User: Here is a bacterial GYD family protein and a nanobody designed against it.

Target: MSEFVMLTRLSANAVHLPMALEELEKKIMAQIRSECPRVEWLHSYAILGPYDYMDIFRAPDDADAFKVATIIRSYGYAHTEIWGAKEWQAFKALIRDLSREQ

Starting nanobody: QWQLVESGGGLVQAGGSLRLSCTASGFTVRDNVMGWYRQTAGNEREWVAFIKESGSTEYADSVEGRFTISRDNAKNTVYLQMNSLKPEDTAVYYCAAEIPSDHARYWRIYWGQGTPVTVSS

A model of the two together, with the target as the first chain:
């Protein structure tokens, strides 16, 4: 399982949505849950800076991350970036394994 | 509080068949994505099959055409029919459910205790 950081910025188009922003977000998240069955959604934050939201999700590989990005992109109301991430202790364990190569 | 109880695992000859069952309590299988994963010793669990709320199914490439996931909503039960079994299908099979947390935006995959399947050559 790999962790991903997703950064989302709402576009100007979001001001003119036919439905409330909260309703749209619920719809998108429900579609991700249903269409990306290998994904777990771990954390969600509203953030300060150039992005509006940060989410942390977990999936077996990057194919799931591409599906998540594609679903969000299909609505046309947000820009997203997805970064690979590794929890700090898991990263340290990976480094130890490399230094212990035979 | 939810439970997933698997049954139907065992020893079977290559080319044989088994049917795994998973009975859920505390939630409705029809309203949730349900699935099966499997795990061999020393490896991560890998997904095998899913059945979505709509009834649509999806399979891993290694089992497509041989395995069928289904559900019986009246019994709140999910099945995995495994046909044409191979020695490489030997694993512990886990029933899985995607259940939202108290906050609608979070969800996790929840597991049963697993049912072992051994396919001998």
């Amino acid at each position: 399982m790999s962790e991903f950081v997703m950064l989302t910025r709402l576009s100007a188009n979001a001001v003119h949505l036919p439905m409330a922003l909260e309703e749209l977000e619920k719809k998108i998240m429900a579609q991700i849950r249903s269409e990306c069955p290998r994904v777990e959604w771990l954390h969600s934050y509203a953030i300060l800076g150039p992005y509006d939201y940060m989410d942390i999700f977990r999936a077996p590989d990057d194919a799931d991350a591409f599906k998540v990005a594609t679903i969000i992109r299909s609505y046309g109301y947000a820009h997203t970036e997805i970064w690979g991430a590794k929890e700090w202790q898991a990263f340290k364990a990976l480094i130890r394994d490399l230094s212990r190569e035979q | 509080q939810w439970q997933l109880v698997e049954s139907g695992g065992g020893l079977v000859q290559a080319g044989g068949s088994l049917r795994l069952s998973c009975t859920a309590s505390g939630f409705t299988v029809r309203d949730n994505v349900m699935g099966w994963y499997r795990q061999t010793a020393g490896n991560e669990r890998e997904w095998v099959a899913f059945i979505k709320e709509s009834g649509s199914t999806e399979y891993a490439d290694s089992v497509e055409g041989r395995f069928t996931i289904s559900r019986d909503n009246a019994k709140n039960t999910v099945y995995l029919q495994m046909n044409s079994l191979k020695p490489e299908d030997t694993a512990v099979y886990y029933c899985a459910a995607e259940i939202p947390s108290d906050h609608a935006r979070y969800w996790r995959i929840y597991w049963g205790q697993g049912t072992p399947v051994t396919v001998s050559s």

How does the nanobody sit on the target?

Model: It has no reliable placement, so there are no starting contacts to describe. Everything said here about binding, structures and outcomes alike, is computed rather than measured. Residues are numbered sequentially along each chain, without an antibody numbering scheme. Each mutant is built on the running best and compared with it, beginning with this design.

User: What does F50->I in CDR2 do?

Model: It scores above the start and becomes the running best. The nanobody now takes a defined position, with I50 against target P37. A branched hydrocarbon suits a proline ring, but with no earlier pose to compare, the contacts cannot explain its advantage over phenylalanine.

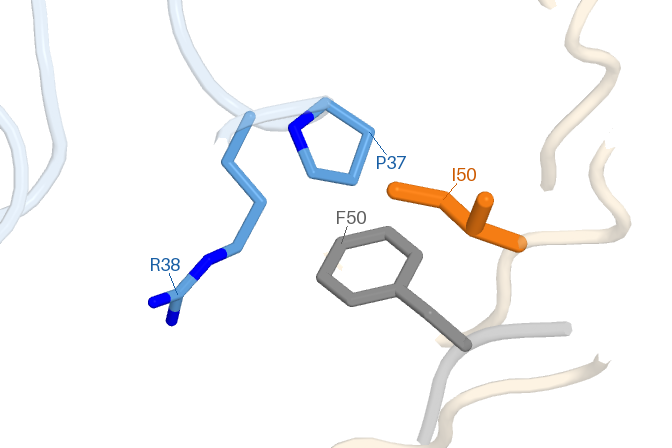
F50->I beside target P37 and R38, with the old side chain gray, the new one orange and target residues blue. Only one of the repeated predictions is pictured each time, with dashes for its possible hydrogen bonds; the text follows the consensus of the predictions, so the two can differ.

User: And P100->L in CDR3?

Model: This mutant scores far below the running best. P100 rests on target M29, and with leucine the complex has no dependable pose. Proline restricts the backbone, so it may help hold the loop in shape in this version of the nanobody.

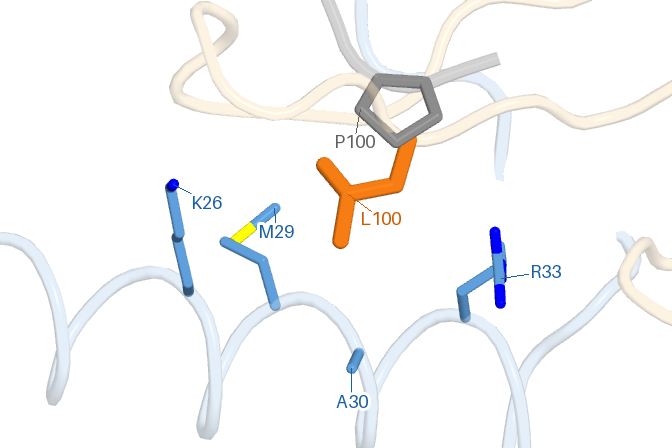
P100->L with target K26, M29, A30 and R33.

User: What about H103->D in the same loop?

Model: It scores below the running best. H103 has no consistent partner on the target, yet aspartate leaves the placement uncertain. No lost contact accounts for that.

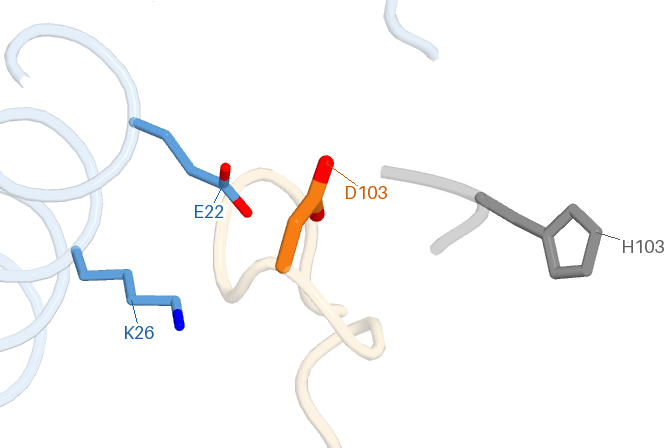
H103->D laid onto the earlier pose, near target E22 and K26.

User: How does E58->Y + E98->L + P100->L fare?

Model: It scores above the running best, and all three substitutions are carried forward. In CDR2, E58 grazes target S34 and P37, while Y58 has no steady contact. In CDR3, L98 keeps the glutamate's backbone hydrogen bond to target R33 and its packing on R33 and P37, without the charge. L100 covers target K26, M29 and A30, where proline meets only M29.

The pose also shifts. Binder N32 gains a hydrogen bond to target R33, and binder E44 and K52 form salt bridges with target R58 and E35, respectively. Binder E44 leaves target M1, and binder R105 loses its hydrogen bond to target T8. Since P100->L alone scores poorly, its effect seems to depend on its companions, and no single substitution can take the credit.

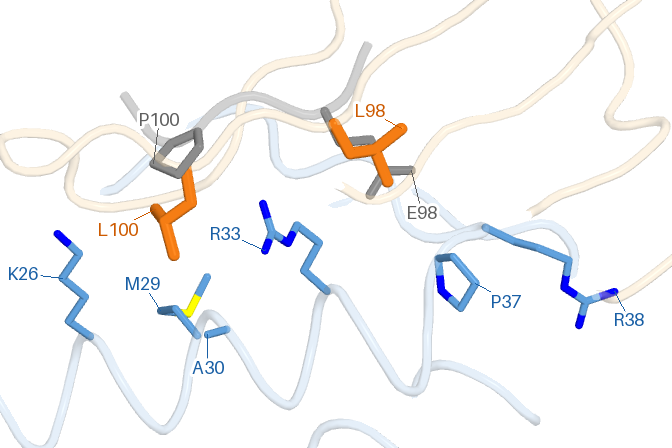
E98->L + P100->L against target K26, M29, A30, R33, P37 and R38.

User: What happens with N32->W + V33->Y + Y106->F?

Model: The mutant scores far below the running best and has no settled pose. In CDR1, N32 hydrogen-bonds to target R33 and V33 packs against it, so large rings may crowd that arginine. In CDR3, Y106 lies along the target strand from W41 to S44 and hydrogen-bonds to the L42 backbone; phenylalanine lacks its hydroxyl. Any of these changes could be responsible.

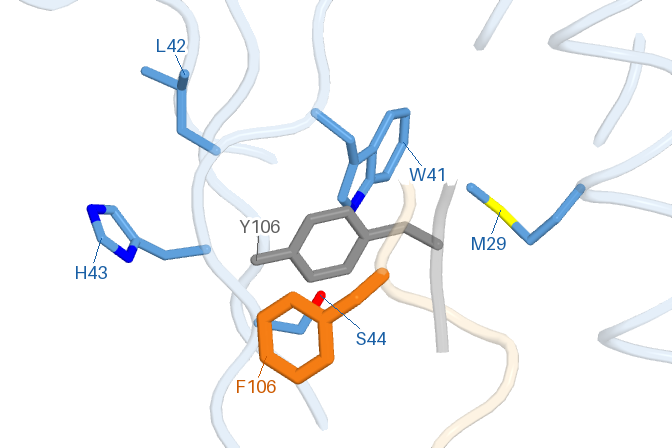
Y106->F beside target M29 and the strand from W41 to S44.

User: And S101->D + Y106->P + I109->K?

Model: Together they score far below the running best, with no reliable placement. Beforehand, these CDR3 residues brush target K26, cover the strand and pack on target E40, respectively. Proline removes the aromatic ring and constrains the backbone, a plausible cost, but the two new charges may matter too.

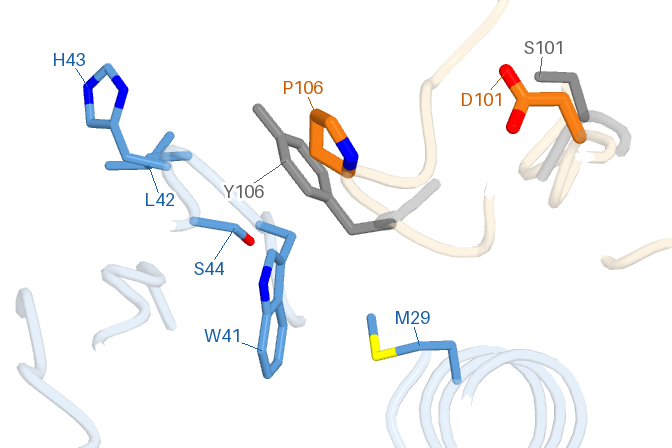
Y106->P + S101->D, with target M29 and W41 through S44.

User: What does W107->I do alone?

Model: It scores far below the running best. W107, in CDR3, touches both the target helix, at M29, I32 and R33, and the following loop and strand, at V39 and W41. With isoleucine the pose is unresolved, probably because the smaller side chain cannot span that space.

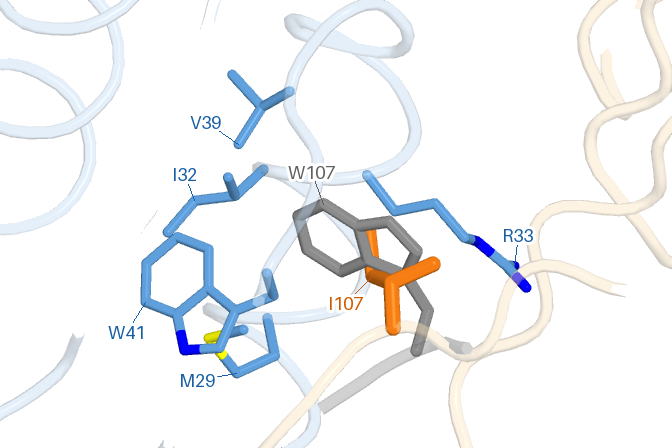
W107->I laid onto the earlier pose, among target M29, I32, R33, V39 and W41.

User: And W107->D?

Model: Aspartate also scores far below the running best and yields no clear pose. Although it could in principle pair with target R33, a short, charged group seems a poor replacement for a broad ring among mostly nonpolar side chains.

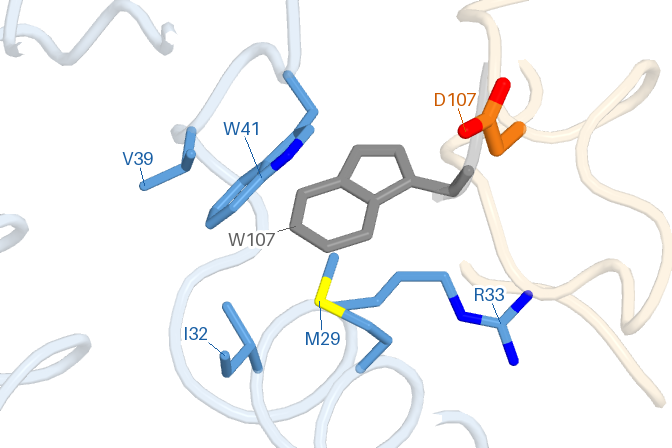
W107->D overlaid on the earlier pose, with target M29, I32, R33, V39 and W41.

User: How about I50->M + L98->W + Y106->S?

Model: This combination scores far below the running best. M50 adds target S34 to its P37 contact, and W98 keeps the leucine's contacts while adding a hydrogen bond to the target P37 backbone. S106, however, only skims target W41 and L42. The pose shifts, bringing binder Y37 and W47 onto target P37 but breaking the links from binder N32 to target R33 and binder E44 to target R58. Lost strand coverage may outweigh the gains, though this mutant does not isolate it.

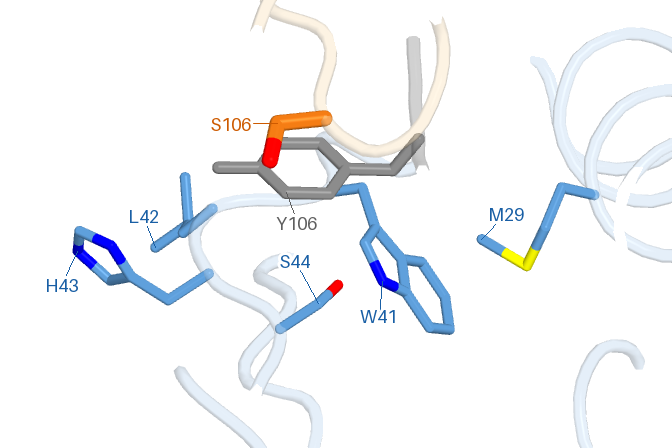
Y106->S with target M29, W41, L42, H43 and S44.

User: What comes of S101->F?

Model: It scores far below the running best. S101 makes only glancing contact with target K26, yet phenylalanine leaves no trustworthy pose. The contacts do not explain this; the loop's own shape may depend on serine.

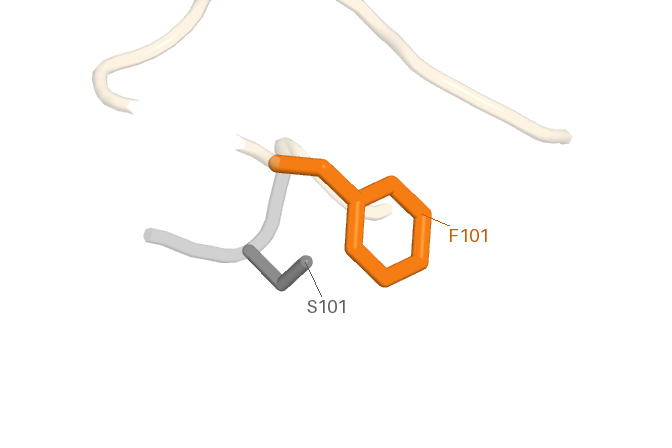
S101->F laid onto the earlier pose, with no target residue close enough to draw.

User: What about W107->Y?

Model: Tyrosine scores far below the running best, and the placement becomes uncertain. Being aromatic is evidently insufficient. Taken with isoleucine and aspartate, this suggests that the site between target M29 and W41 needs the size and shape of tryptophan's fused rings.

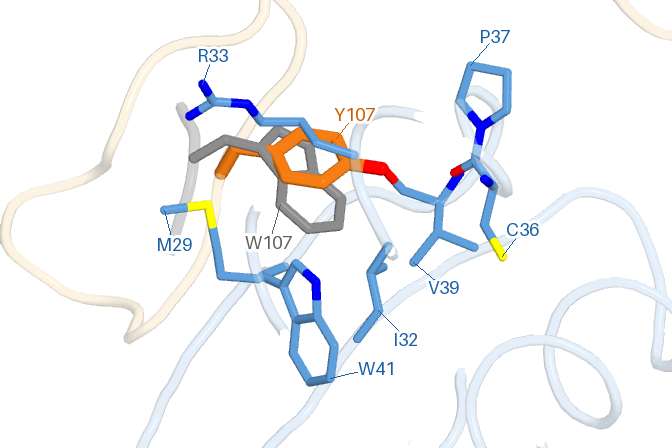
W107->Y among target M29, I32, R33, C36, P37, V39 and W41.

User: And Y106->N?

Model: It scores below the running best. N106 still packs on target W41 and H43 and hydrogen-bonds to S44, but loses the packing and backbone hydrogen bond at target L42. Elsewhere, contacts form with target P37 and R33, while binder N32, E44 and K52 each lose a polar link. Asparagine appears to replace only part of what tyrosine does along the strand.

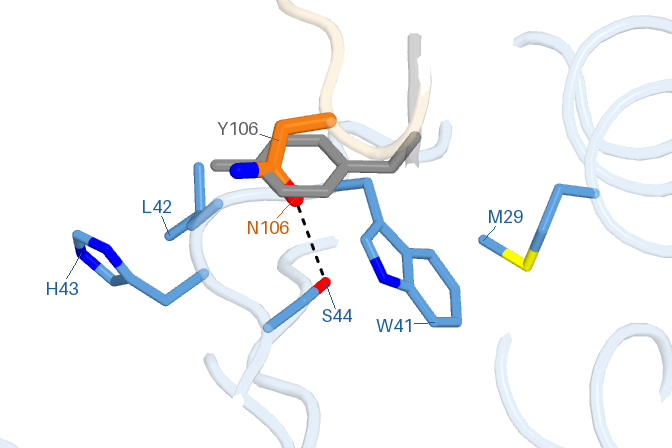
Y106->N beside target M29 and W41 through S44.

User: How does V33->Q + I99->A + L100->W do?

Model: The mutant scores far below the running best and lacks a defined pose. In the running best, binder V33 packs on target R33, binder I99 lightly touches it, and binder L100 lies on the same helix. Added polarity, a trimmed side chain and extra bulk could each disturb that fit, and their effects cannot be separated.

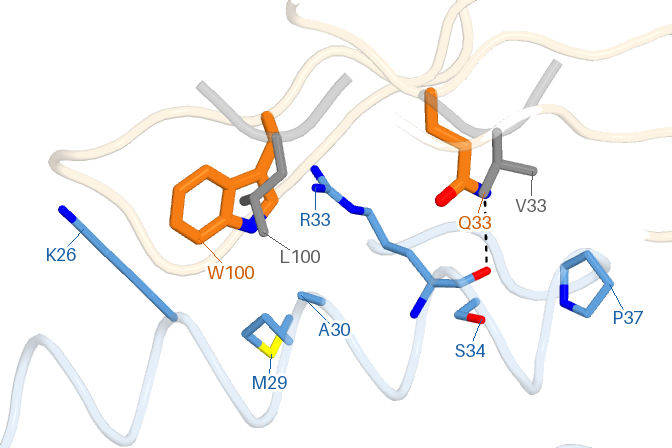
L100->W + V33->Q with target K26, M29, A30, R33, S34 and P37.

User: What does E53->Y in CDR2 do?

Model: It scores far below the running best. Binder E53 forms a salt bridge with target R33 and a hydrogen bond with S34. Tyrosine gives no dependable pose, plausibly because it removes the negative charge facing that arginine.

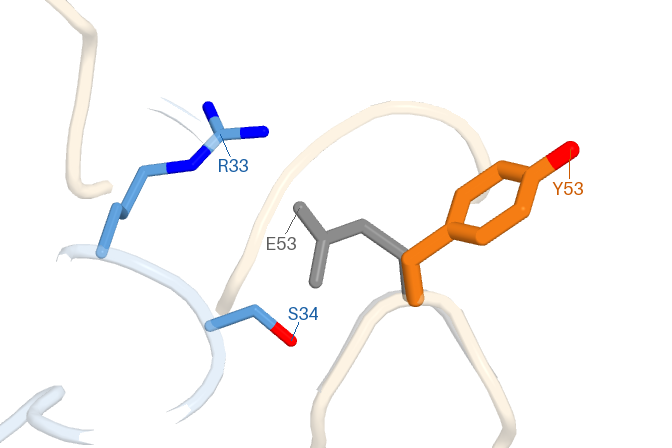
E53->Y laid onto the earlier pose, beside target R33 and S34.

User: And L100->E?

Model: Glutamate scores far below the running best, with the placement unresolved. Leucine packs on target K26, M29 and A30. The lysine might seem to invite an acid, but its hydrocarbon stem, with methionine and alanine, probably presents a surface better suited to nonpolar packing.

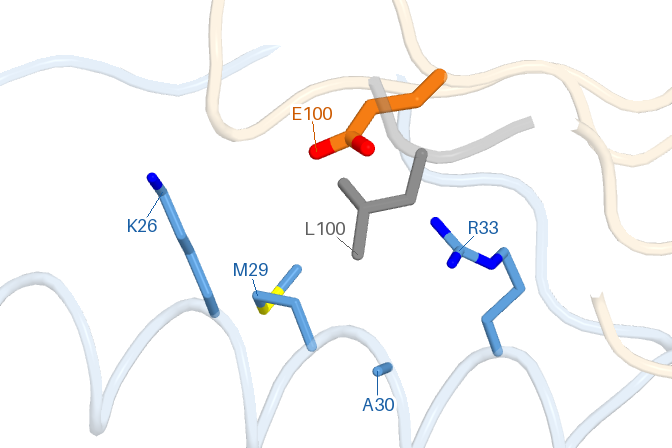
L100->E facing target K26, M29, A30 and R33.

User: What about E53->N?

Model: This mutant scores far below the running best and has no reliable pose. Asparagine can hydrogen-bond, but it is shorter than glutamate and cannot form the salt bridge to target R33. Both a large and a small neutral replacement score poorly, which points to charge, perhaps together with reach.

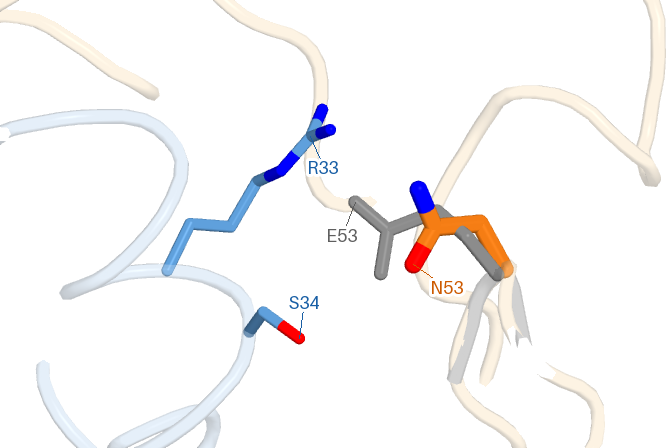
E53->N overlaid on the earlier pose, with target R33 and S34.

User: How does S101->D fare by itself?

Model: It scores below the running best. Serine's faint contact with target K26 disappears, as does the backbone hydrogen bond from neighboring binder D102 to that lysine. Binder K52 loses its salt bridge to target E35, and binder E53 its hydrogen bond to target S34. New contacts from binder Y58 to target P37 and binder R105 to target D55 apparently do not compensate. Position 101 seems to act indirectly.

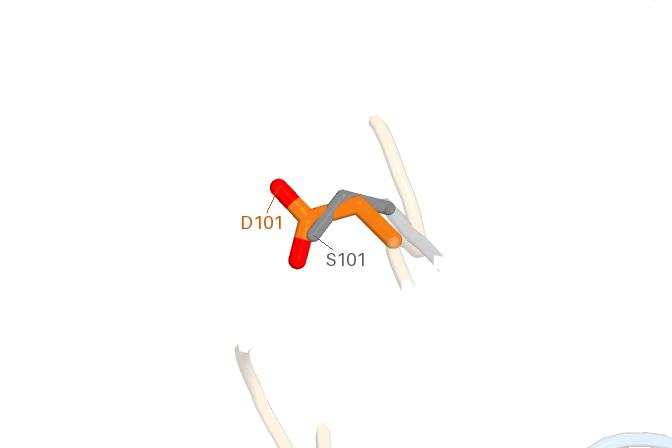
S101->D, with no target residue near enough to show.

User: What happens with I50->F?

Model: It scores above the running best and takes its place. Isoleucine contacts target P37, whereas the restored phenylalanine covers both P37 and R38. Binder Y58 now reaches target P37 and binder Y106 reaches target M29, although binder K52 loses a hydrogen bond to the target S34 backbone. This reverses F50->I, so the preference appears to depend on context: the ring may fit better once positions 58, 98 and 100 have changed.

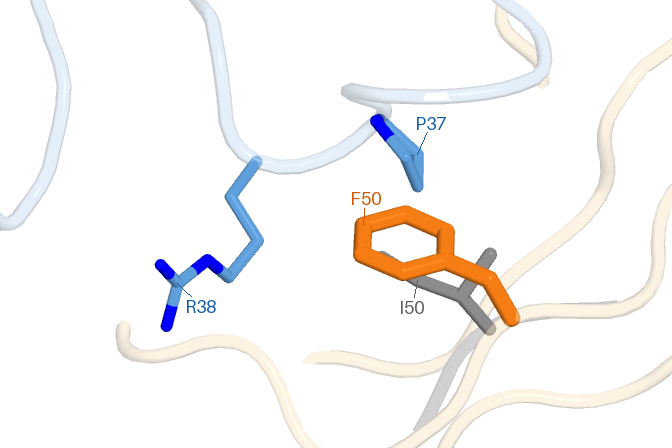
I50->F against target P37 and R38.

User: And Y106->G + W107->Y + R108->T?

Model: It scores far below the running best. G106 only brushes target M29 and W41, giving up the tyrosine's hold on the strand. Y107 keeps target R33 and W41 and hydrogen-bonds to the V39 backbone, but loses M29 and I32. Binder position 108 has no steady contact either way. Binder L100 gains packing on target R33 and binder R105 a salt bridge with target D55, yet the lost aromatic packing probably matters more.

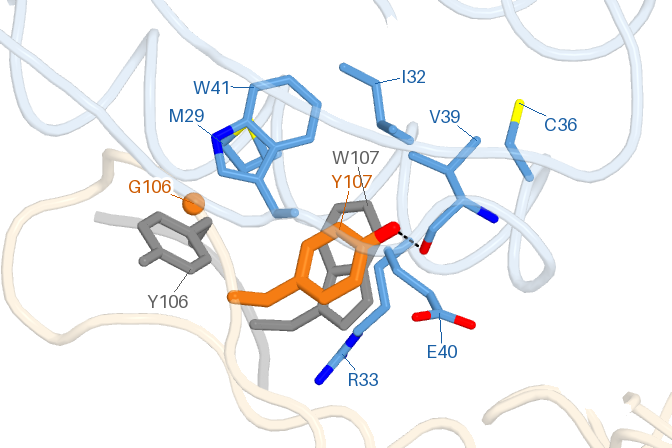
W107->Y + Y106->G with target M29, I32, R33, C36, V39, E40 and W41.

User: Which design is best overall?

Model: The one produced by I50->F, which differs from the start by E58->Y + E98->L + P100->L. It scores far above the start, and its interface is predicted with moderate confidence.

Best design: QWQLVESGGGLVQAGGSLRLSCTASGFTVRDNVMGWYRQTAGNEREWVAFIKESGSTYYADSVEGRFTISRDNAKNTVYLQMNSLKPEDTAVYYCAALILSDHARYWRIYWGQGTPVTVSS

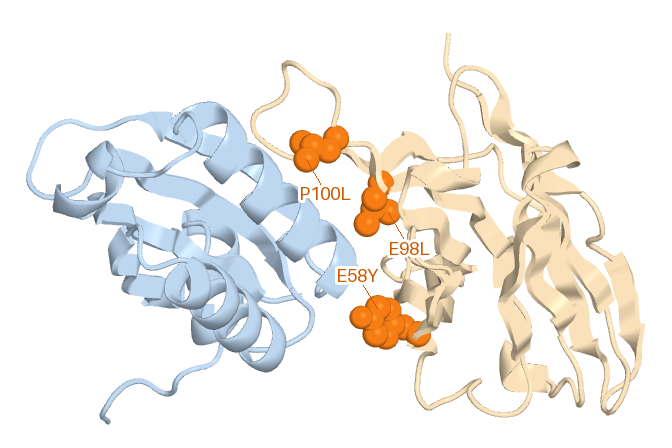
The whole final complex, with the target pale blue, the nanobody pale orange and side chains that differ from the start as orange spheres.

User: What does this target want from a binder?

Model: The predictions favor a CDR3 with tryptophan at 107, bridging the target's helix and strand, and tyrosine at 106, lying along target W41 to S44 and hydrogen-bonding to the backbone. They also favor leucines at 98 and 100, against target R33 and P37 and around M29, respectively, supported as a set with binder Y58. In that setting, phenylalanine at 50 suits target P37 and R38.

Around this packing, the favored design surrounds target R33 with binder N32, V33 and the acidic E53. Binder E44, K52, D102 and R105 form salt bridges with target R58, E35, K26 and E25, respectively, though no mutant tests those directly.

The predictions disfavor shrinking binder 106 or 107, neutralizing 53, placing an acid at 100, 101 or 103, or putting a bulky ring at 101, even though 101 and 103 make little direct contact. Choices at 50 and 100 are best judged alongside the rest of the design, since the same residue can fare differently as other positions change.